At the heart of this site sat an isoleucine, on a target strand whose backbone was available for pairing. The target was a Zer-1-like leucine-rich repeats region domain-containing protein from Trichonephila clavata, possibly just one domain of it, and its partner was a 63-residue minibinder. Every structure and binding effect here came from calculation, with nothing measured.

Target sequence: MPVEDNTVSAVCKCLQHLQELILFNQQKIDKCIIEIFQLQNLVKLDLSYCRNISQFSYQEAVLDLKTVNLKYLILTNATISDADLFKLLKCNQNIRHLEVSSTCISNKTLNMICKNLLLLECLILSSCSEISDSGLTGEFENYFDSLTPTPLSNLKYLTELYLSQNSLITNESCIKAIQFPKLETLFLNNCPGLILSEEFKSKLKMQNPCLHDFNISN

Starting binder: MRLEYVPEEDVEEYLAEAEEDDENTRVAEIDGNYFRLTGDDSVPVRAALFALLDAGLLRAFSV

Predicted complex (target, then binder):
Amino acid sequence: MPVEDNTVSAVCKCLQHLQELILFNQQKIDKCIIEIFQLQNLVKLDLSYCRNISQFSYQEAVLDLKTVNLKYLILTNATISDADLFKLLKCNQNIRHLEVSSTCISNKTLNMICKNLLLLECLILSSCSEISDSGLTGEFENYFDSLTPTPLSNLKYLTELYLSQNSLITNESCIKAIQFPKLETLFLNNCPGLILSEEFKSKLKMQNPCLHDFNISN
Amino acid sequence: MRLEYVPEEDVEEYLAEAEEDDENTRVAEIDGNYFRLTGDDSVPVRAALFALLDAGLLRAFSV
């Protein structure tokens, strides 16, 4: 039975001290995201596969965002715009687990993640069609200042990285950007821009001394 | 405290798990859907159940 929008709104008003809300695969919710984003004590939010939350409702929800203490955020296949995702993540810099697979996340937003969400342990970015080499390396063509690029490797606590099904990343960017002291799990399946040589695989393993769950295939 | 949607096909499994944790976990029926409520030291599940009942949202809950 589908969960109704008004039910979620009423529950959020009733349980204002909620710390974890797991509400995956709900197709009848939309405007209740405004109430969800008023939950000040929320630490974990799962809205994966809630595909009918409109971009307008996300935009309204982030205007007065009070959910600013998230540690776990799961938005797989969410309709949130890149701009609103940027705002949400900028206000929640203590996130340790971020899942934004199958979203429209941009290289710009990924760069902001690499600069600011320094506590990340798990980053799941599979099937993000806008992500390319510059998002991984932090090297943007239109960048005019003298600042050092901020690559994905700036995330020093990362233990799990999922980049499967990203068509715009190449061997060069992976070698430049995938170097983590604590990385244990790496997924690079079905990335058509990669050439899967033994040299490439060995280089990635050498750069990631704790890596033991390495999944790379066509 | 945690609020987790329980798909209808999983309710029996969740009810069995809730019986094992008789102090902090309940499966509640809210507006025709099932949710698992898990309390903590700050907000025990009993307080959440009373709040939901007072708001007219709670139809049933596991004991």

That isoleucine was the target's Ile22. The binder's first strand ran alongside it, making backbone hydrogen bonds, while the binder's second helix and nearby loops met the target's helical surface from Thr7 to Leu15. Each candidate carried edits to the binder and was compared with the reference, the best design up to that point.

## Candidate 1

Tyr5Phe + Val43Glu was predicted to improve binding. On the binder's first strand, Phe5 kept tyrosine's contacts with the target's Val3, Ile22, Leu23 and Gln26 and added its Phe24. Dropping the hydroxyl plausibly suited this largely nonpolar patch, though the two edits were not separated. Position 43, in the second helix, lost a faint touch on the target's His17, and binder Met1 slipped off target Leu18. This became the reference.

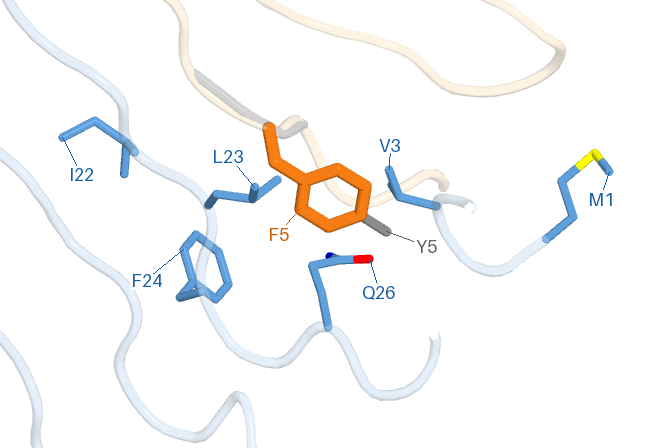
Tyr5Phe beside target Val3, Ile22, Leu23, Phe24 and Gln26, with the old side chain gray, the new one orange and target residues blue. The close-ups each come from a single predicted structure, whose polar contacts are dashed; the discussion ignores those that don't recur across predictions.

## Candidate 2

With Leu3Tyr + Phe5Thr + Pro7Trp + Asp31Gln, predicted binding was sharply reduced. No reliable bound arrangement emerged. In the reference, Leu3 had rested against the target's Leu18 and Leu21, Pro7 against its Phe24, and Asp31 had hydrogen-bonded to its Thr7. Changing all of these along with the Phe5 ring may have spoiled the fit in several places.

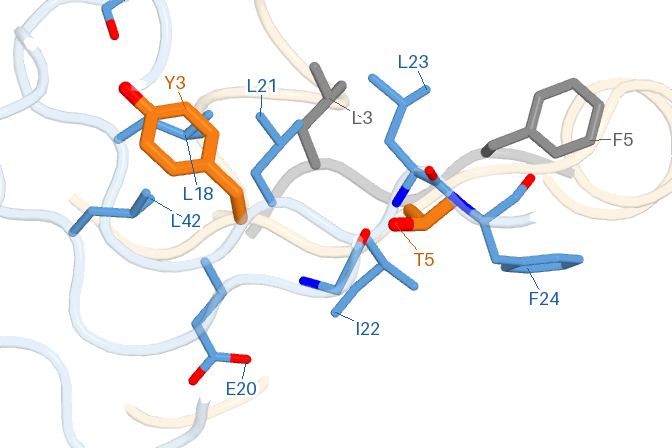
Leu3Tyr and Phe5Thr, laid onto the earlier pose, near target Leu18, Leu21, Ile22, Leu23 and Phe24.

## Candidate 3

Leu3Ala + Glu4Arg + Asp31Asn + Leu57Glu brought a large predicted loss. Its placement on the target was uncertain. Alanine probably could not fill leucine's place by the target's Leu18 and Leu21, and glutamate brought charge to a loop position that had covered its nonpolar Ala10 and Val11.

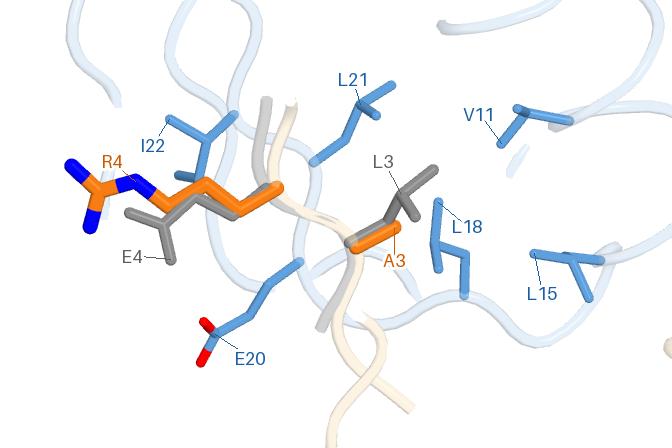
Leu3Ala and Glu4Arg near target Leu18, Glu20, Leu21 and Ile22.

## Candidate 4

Glu4Leu + Asp31His + Leu57Val was expected to hurt badly. Leu4 still met the target's Ile22, and His31 kept the hydrogen bond to its Thr7 while reaching Asn6. The shorter Val57, however, lost the target's Val11. Elsewhere, binder Leu3 and Phe35 gained contacts with the target's helix, while Phe5 and Pro7 left target Leu23 and Phe24 respectively, suggesting a less favorable seating.

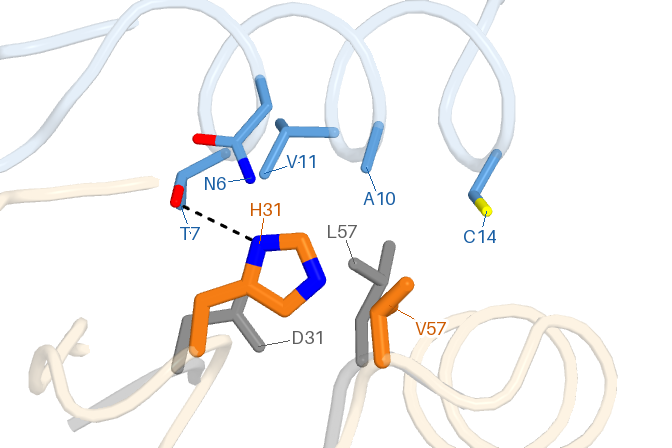
Asp31His and Leu57Val with target Asn6, Thr7, Ala10 and Val11.

## Candidate 5

Glu13Arg + Leu15Lys + Ala60Glu was predicted to be harmless, with no clear gain. These positions, in the binder's first helix and fourth strand, had no lasting target contact before or after, which probably explained their tolerance of new charges. Phe5 did lose the target's Leu23. The reference stayed as it was.

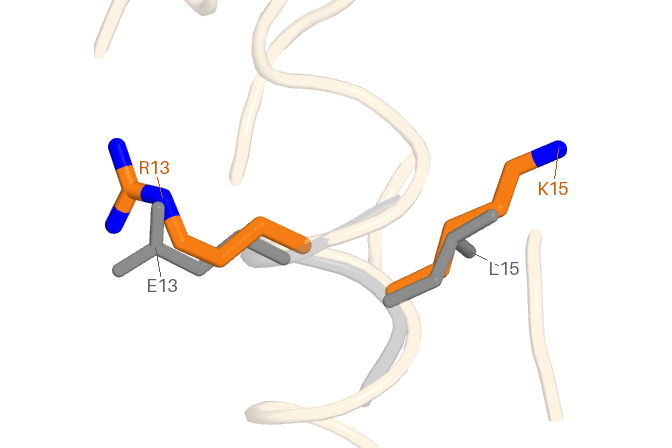
Glu13Arg and Leu15Lys, with no target residue close enough to draw.

## Candidate 6

Phe5Trp + Asp31Ala + Phe35Leu + Leu52Phe was predicted to impair binding severely. The complex could not be modelled with confidence. Ala31 lacked a side chain able to hydrogen-bond with the target's Thr7, and Leu35 removed a ring from beside its Val3. Larger rings at 5 and 52, the latter facing the target's Cys14 and Leu15, may have caused crowding.

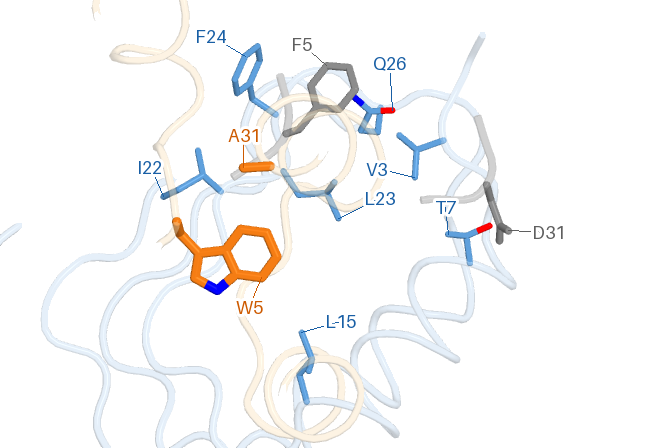
Phe5Trp and Asp31Ala, laid onto the earlier pose, near target Val3, Thr7, Leu23 and Phe24.

## Candidate 7

A large predicted loss followed Phe5Leu + Ala51Lys. No dependable docking was found. Leucine kept position 5 nonpolar but lacked the flat ring that had spanned the target's Val3, Leu23 and Phe24. Lysine put a long, charged chain where the second helix had just grazed the target's Cys14 and Leu15. Either edit could have been responsible.

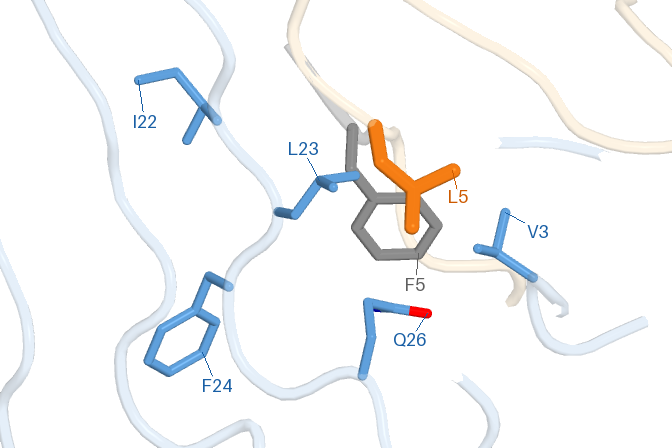
Phe5Leu among target Val3, Ile22, Leu23, Phe24 and Gln26.

## Candidate 8

Glu4Gln + Phe5Ile was predicted to be very harmful. Gln4 stayed against the target's Ile22, and Ile5 kept the backbone pairing and nonpolar neighbors but no longer reached the target's Gln26. Binder Met1 even regained target Leu18. The ring's shape or the lost charge may have mattered, but these modest contact changes hardly explained so large a drop.

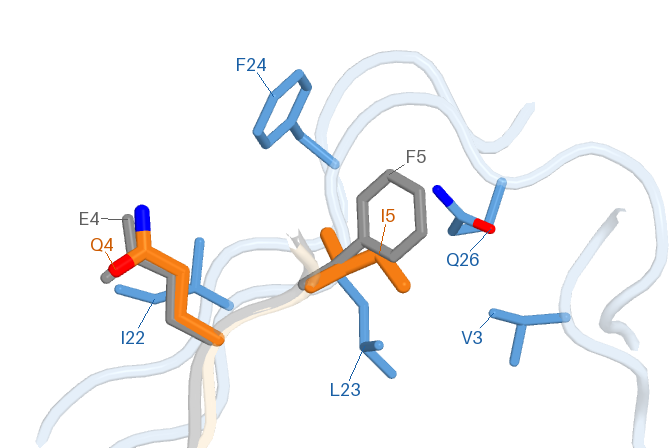
Phe5Ile and Glu4Gln beside target Val3, Ile22, Leu23, Phe24 and Gln26.

## Candidate 9

For Glu4Lys + Glu8Gln + Gly32Arg + Leu57Tyr, predicted binding fell steeply. The binding geometry was left in doubt. Lys4 reversed the charge beside the target's Ile22, arginine replaced a flexible loop glycine near its Met1, and tyrosine added bulk at its Ala10 and Val11. Position 8 had made no stable contact. Both crowding and the shift toward positive charge were possible causes.

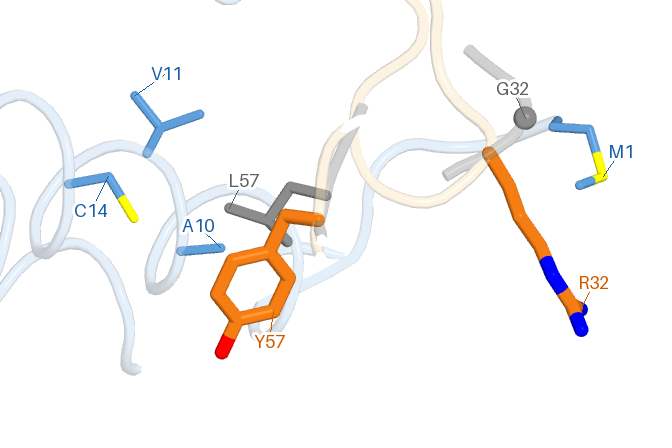
Leu57Tyr and Gly32Arg near target Met1, Ala10, Val11 and Cys14.

## Candidate 10

Phe5Tyr + Asp21Glu + Asp41Thr + Glu43Val was expected to hurt considerably. It undid both edits of the first candidate and changed two loop residues away from the interface. Tyr5 touched the same target residues as Phe5, and the other positions made no steady contact, so contacts gave no explanation. The result was consistent with a preference for Phe5, Glu43 or both.

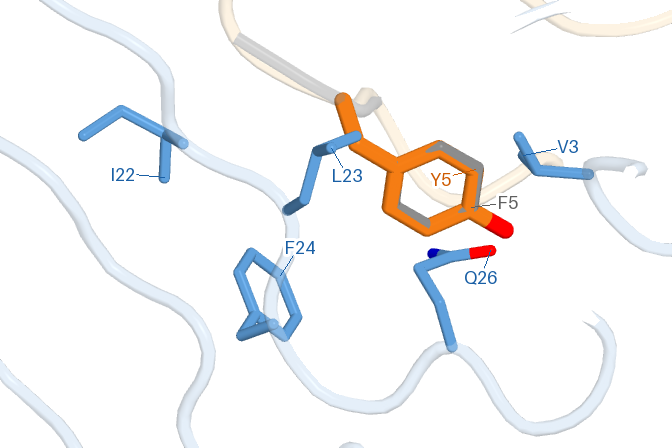
Phe5Tyr against target Val3, Ile22, Leu23, Phe24 and Gln26.

## Candidate 11

Met1Tyr + Leu3Met + Ile30Phe was predicted to impair binding greatly. It yielded no trustworthy complex. Binder Met1 had bonded through its backbone to the target's Gln19 and Glu20, which tyrosine could in principle also do. Perhaps flexible methionine fitted the target's Leu18 and Leu21 less well, or phenylalanine was too large where Ile30, on the second strand, had skimmed its Thr7 and Val11.

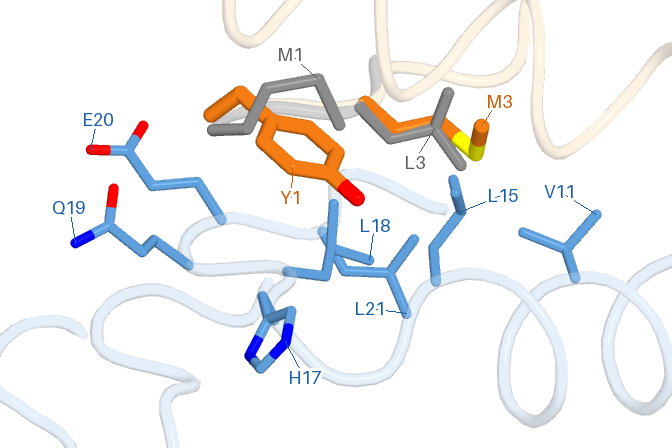
Leu3Met and Met1Tyr near target Leu18, Gln19, Glu20 and Leu21.

## Candidate 12

Predicted binding was much reduced by Arg2Ile + Leu57Ala. Where the binder would sit was unclear. Isoleucine could not replace Arg2's salt bridge to the target's Glu20, and alanine offered little to cover its Ala10 and Val11. Losing a charge pair and a nonpolar contact together was a plausible cause.

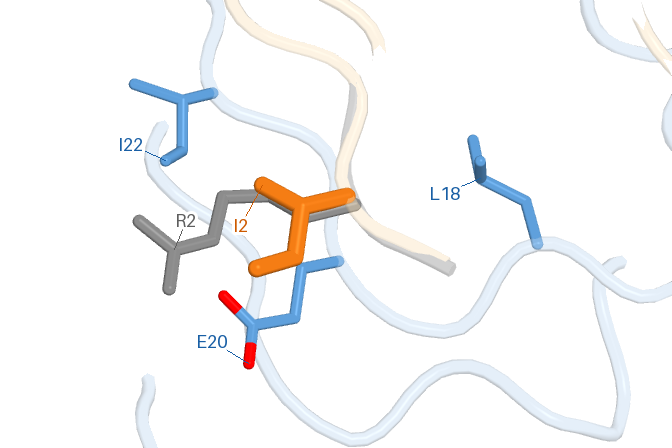
Arg2Ile near target Leu18, Glu20 and Ile22.

## Candidate 13

Glu20Ala + Leu53Arg + Leu58Asp + Arg59Val gave a predicted gain. None of these binder positions held a persistent target contact, before or after. Yet binder Met1 recovered target Leu18, Asn33 hydrogen-bonded to the backbone of target Pro2, and Leu52 took over target Val11 from Leu57. The effect was presumably indirect, perhaps a settling of the second helix and the following loop. This became the new reference.

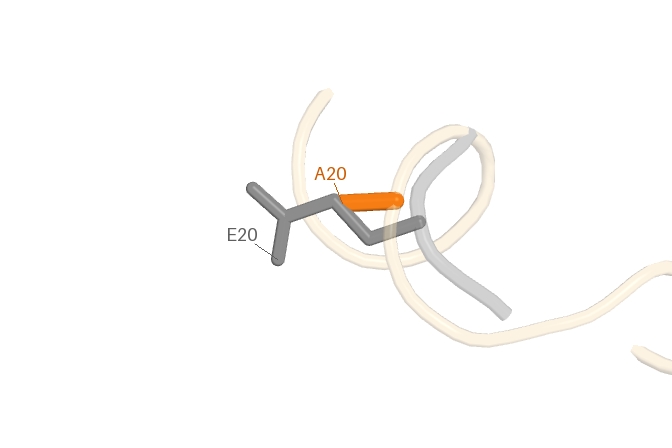
The binder's Glu20Ala, with no target residue near enough to draw.

## Candidate 14

Arg2Gln + Leu3Glu was predicted to be strongly harmful. No convincing binding mode remained. Glutamine gave up the salt bridge to the target's Glu20, while glutamate introduced a negative charge where leucine had nestled against its Leu18 and Leu21. Burying a charge there would probably be costly.

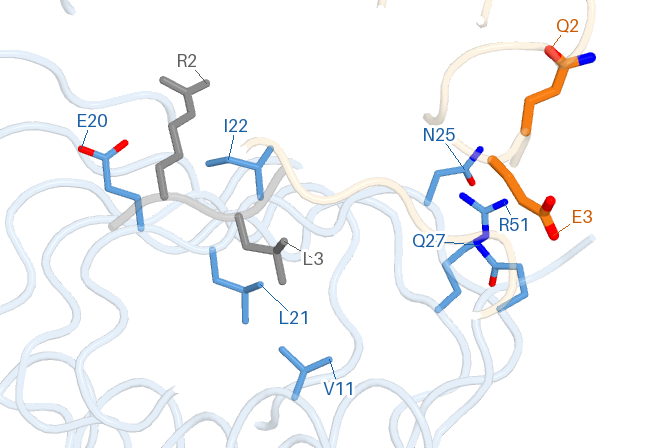
Leu3Glu and Arg2Gln, laid onto the earlier pose, near target Glu20, Leu21 and Ile22.

## Candidate 15

Tyr14Ala + Asn33Ala + Pro44Ala was expected to help. On the third strand, Ala33 gave up the hydrogen bond to the target's Pro2 but stayed against its Val3, so that bond appeared dispensable. Positions 14 and 44 lay in helices, clear of the target. Alanine favors helices and may have steadied the fold, though no edit could be credited alone. All three were carried into the reference.

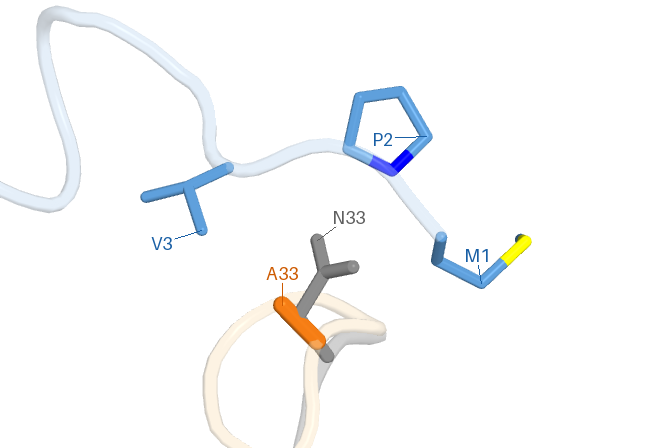
Asn33Ala beside target Met1, Pro2 and Val3.

## Candidate 16

Met1Asn + Arg2Tyr + Phe35Trp + Ala51Phe produced a heavy predicted loss. Asn1 preserved methionine's contacts, Trp35 added the target's Leu23 to its Val3, and Phe51 still only brushed its Cys14. Tyr2 remained against the target's Glu20 but lost the salt bridge and the contact with its Ile22, the most visible explanation, though not an isolated one.

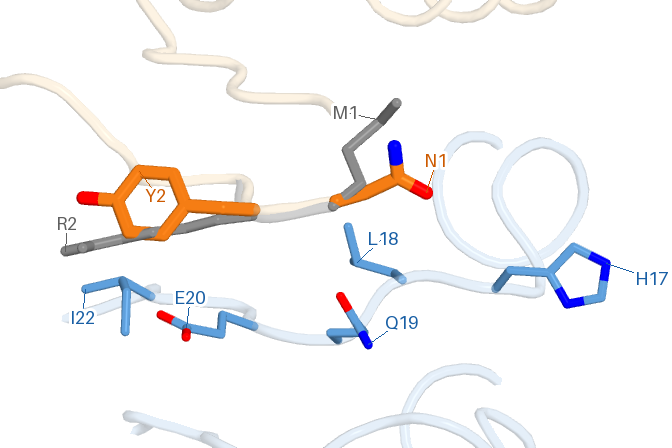
Met1Asn and Arg2Tyr alongside target Leu18, Gln19, Glu20 and Ile22.

## Candidate 17

Met1Ser + Ile30His was predicted to impair binding markedly. Ser1 kept the backbone bonds but lost the target's Leu18, while His30 pressed more closely on its Thr7. Binder Phe5 left the target's Phe24 and Gln26 for its Thr7 and Val8, and Ala55 met its Cys14. The binder seemed to have shifted, drawing the ring away from its earlier patch.

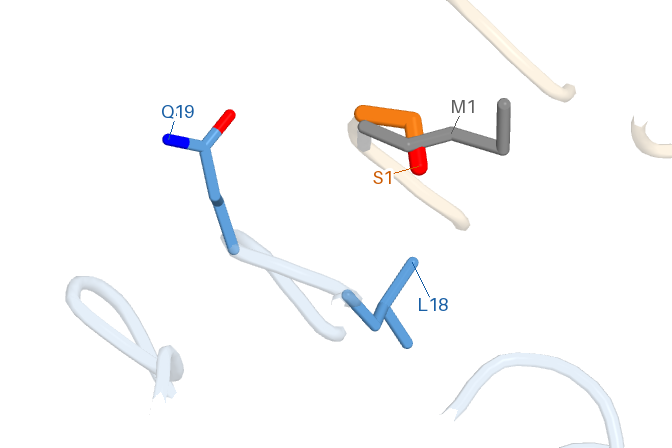
Met1Ser near target Leu18 and Gln19.

## What the target favored

The best design overall was candidate 15, carrying Tyr5Phe + Tyr14Ala + Glu20Ala + Asn33Ala + Val43Glu + Pro44Ala + Leu53Arg + Leu58Asp + Arg59Val. Its predicted binding was far better than the start's, and its interface was modelled with confidence.

Final binder: MRLEFVPEEDVEEALAEAEADDENTRVAEIDGAYFRLTGDDSEAVRAALFALRDAGLDVAFSV

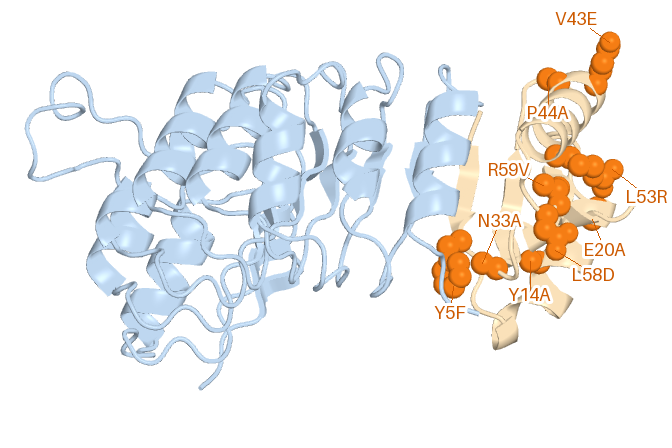
The whole final complex, with the target pale blue, the binder pale orange and side chains that differ from the start as orange spheres.

Because edits always came in groups, each preference remained an inference. The predictions favored a first strand paired with the target's Gln19 to Ile22, presenting Met1 to its Leu18, a positive Arg2 to its Glu20, a nonpolar Leu3 to its Leu18 and Leu21, and Glu4 beside its Ile22. They favored phenylalanine at 5 for the target's Val3, Leu23, Phe24 and Gln26, flanked by binder Pro7, Ala33 and Phe35. Along the target's helix, they favored Asp31 hydrogen-bonding to Thr7, and leucines at 52 and 57 covering Ala10, Val11, Cys14 and Leu15.

Away from the interface, the predictions left room for change. At the interface, they argued against removing the Arg2 charge, putting charge into the nonpolar contacts, shrinking Leu3 or Leu57, replacing the Phe5 ring, or forcing larger side chains against the target's helix.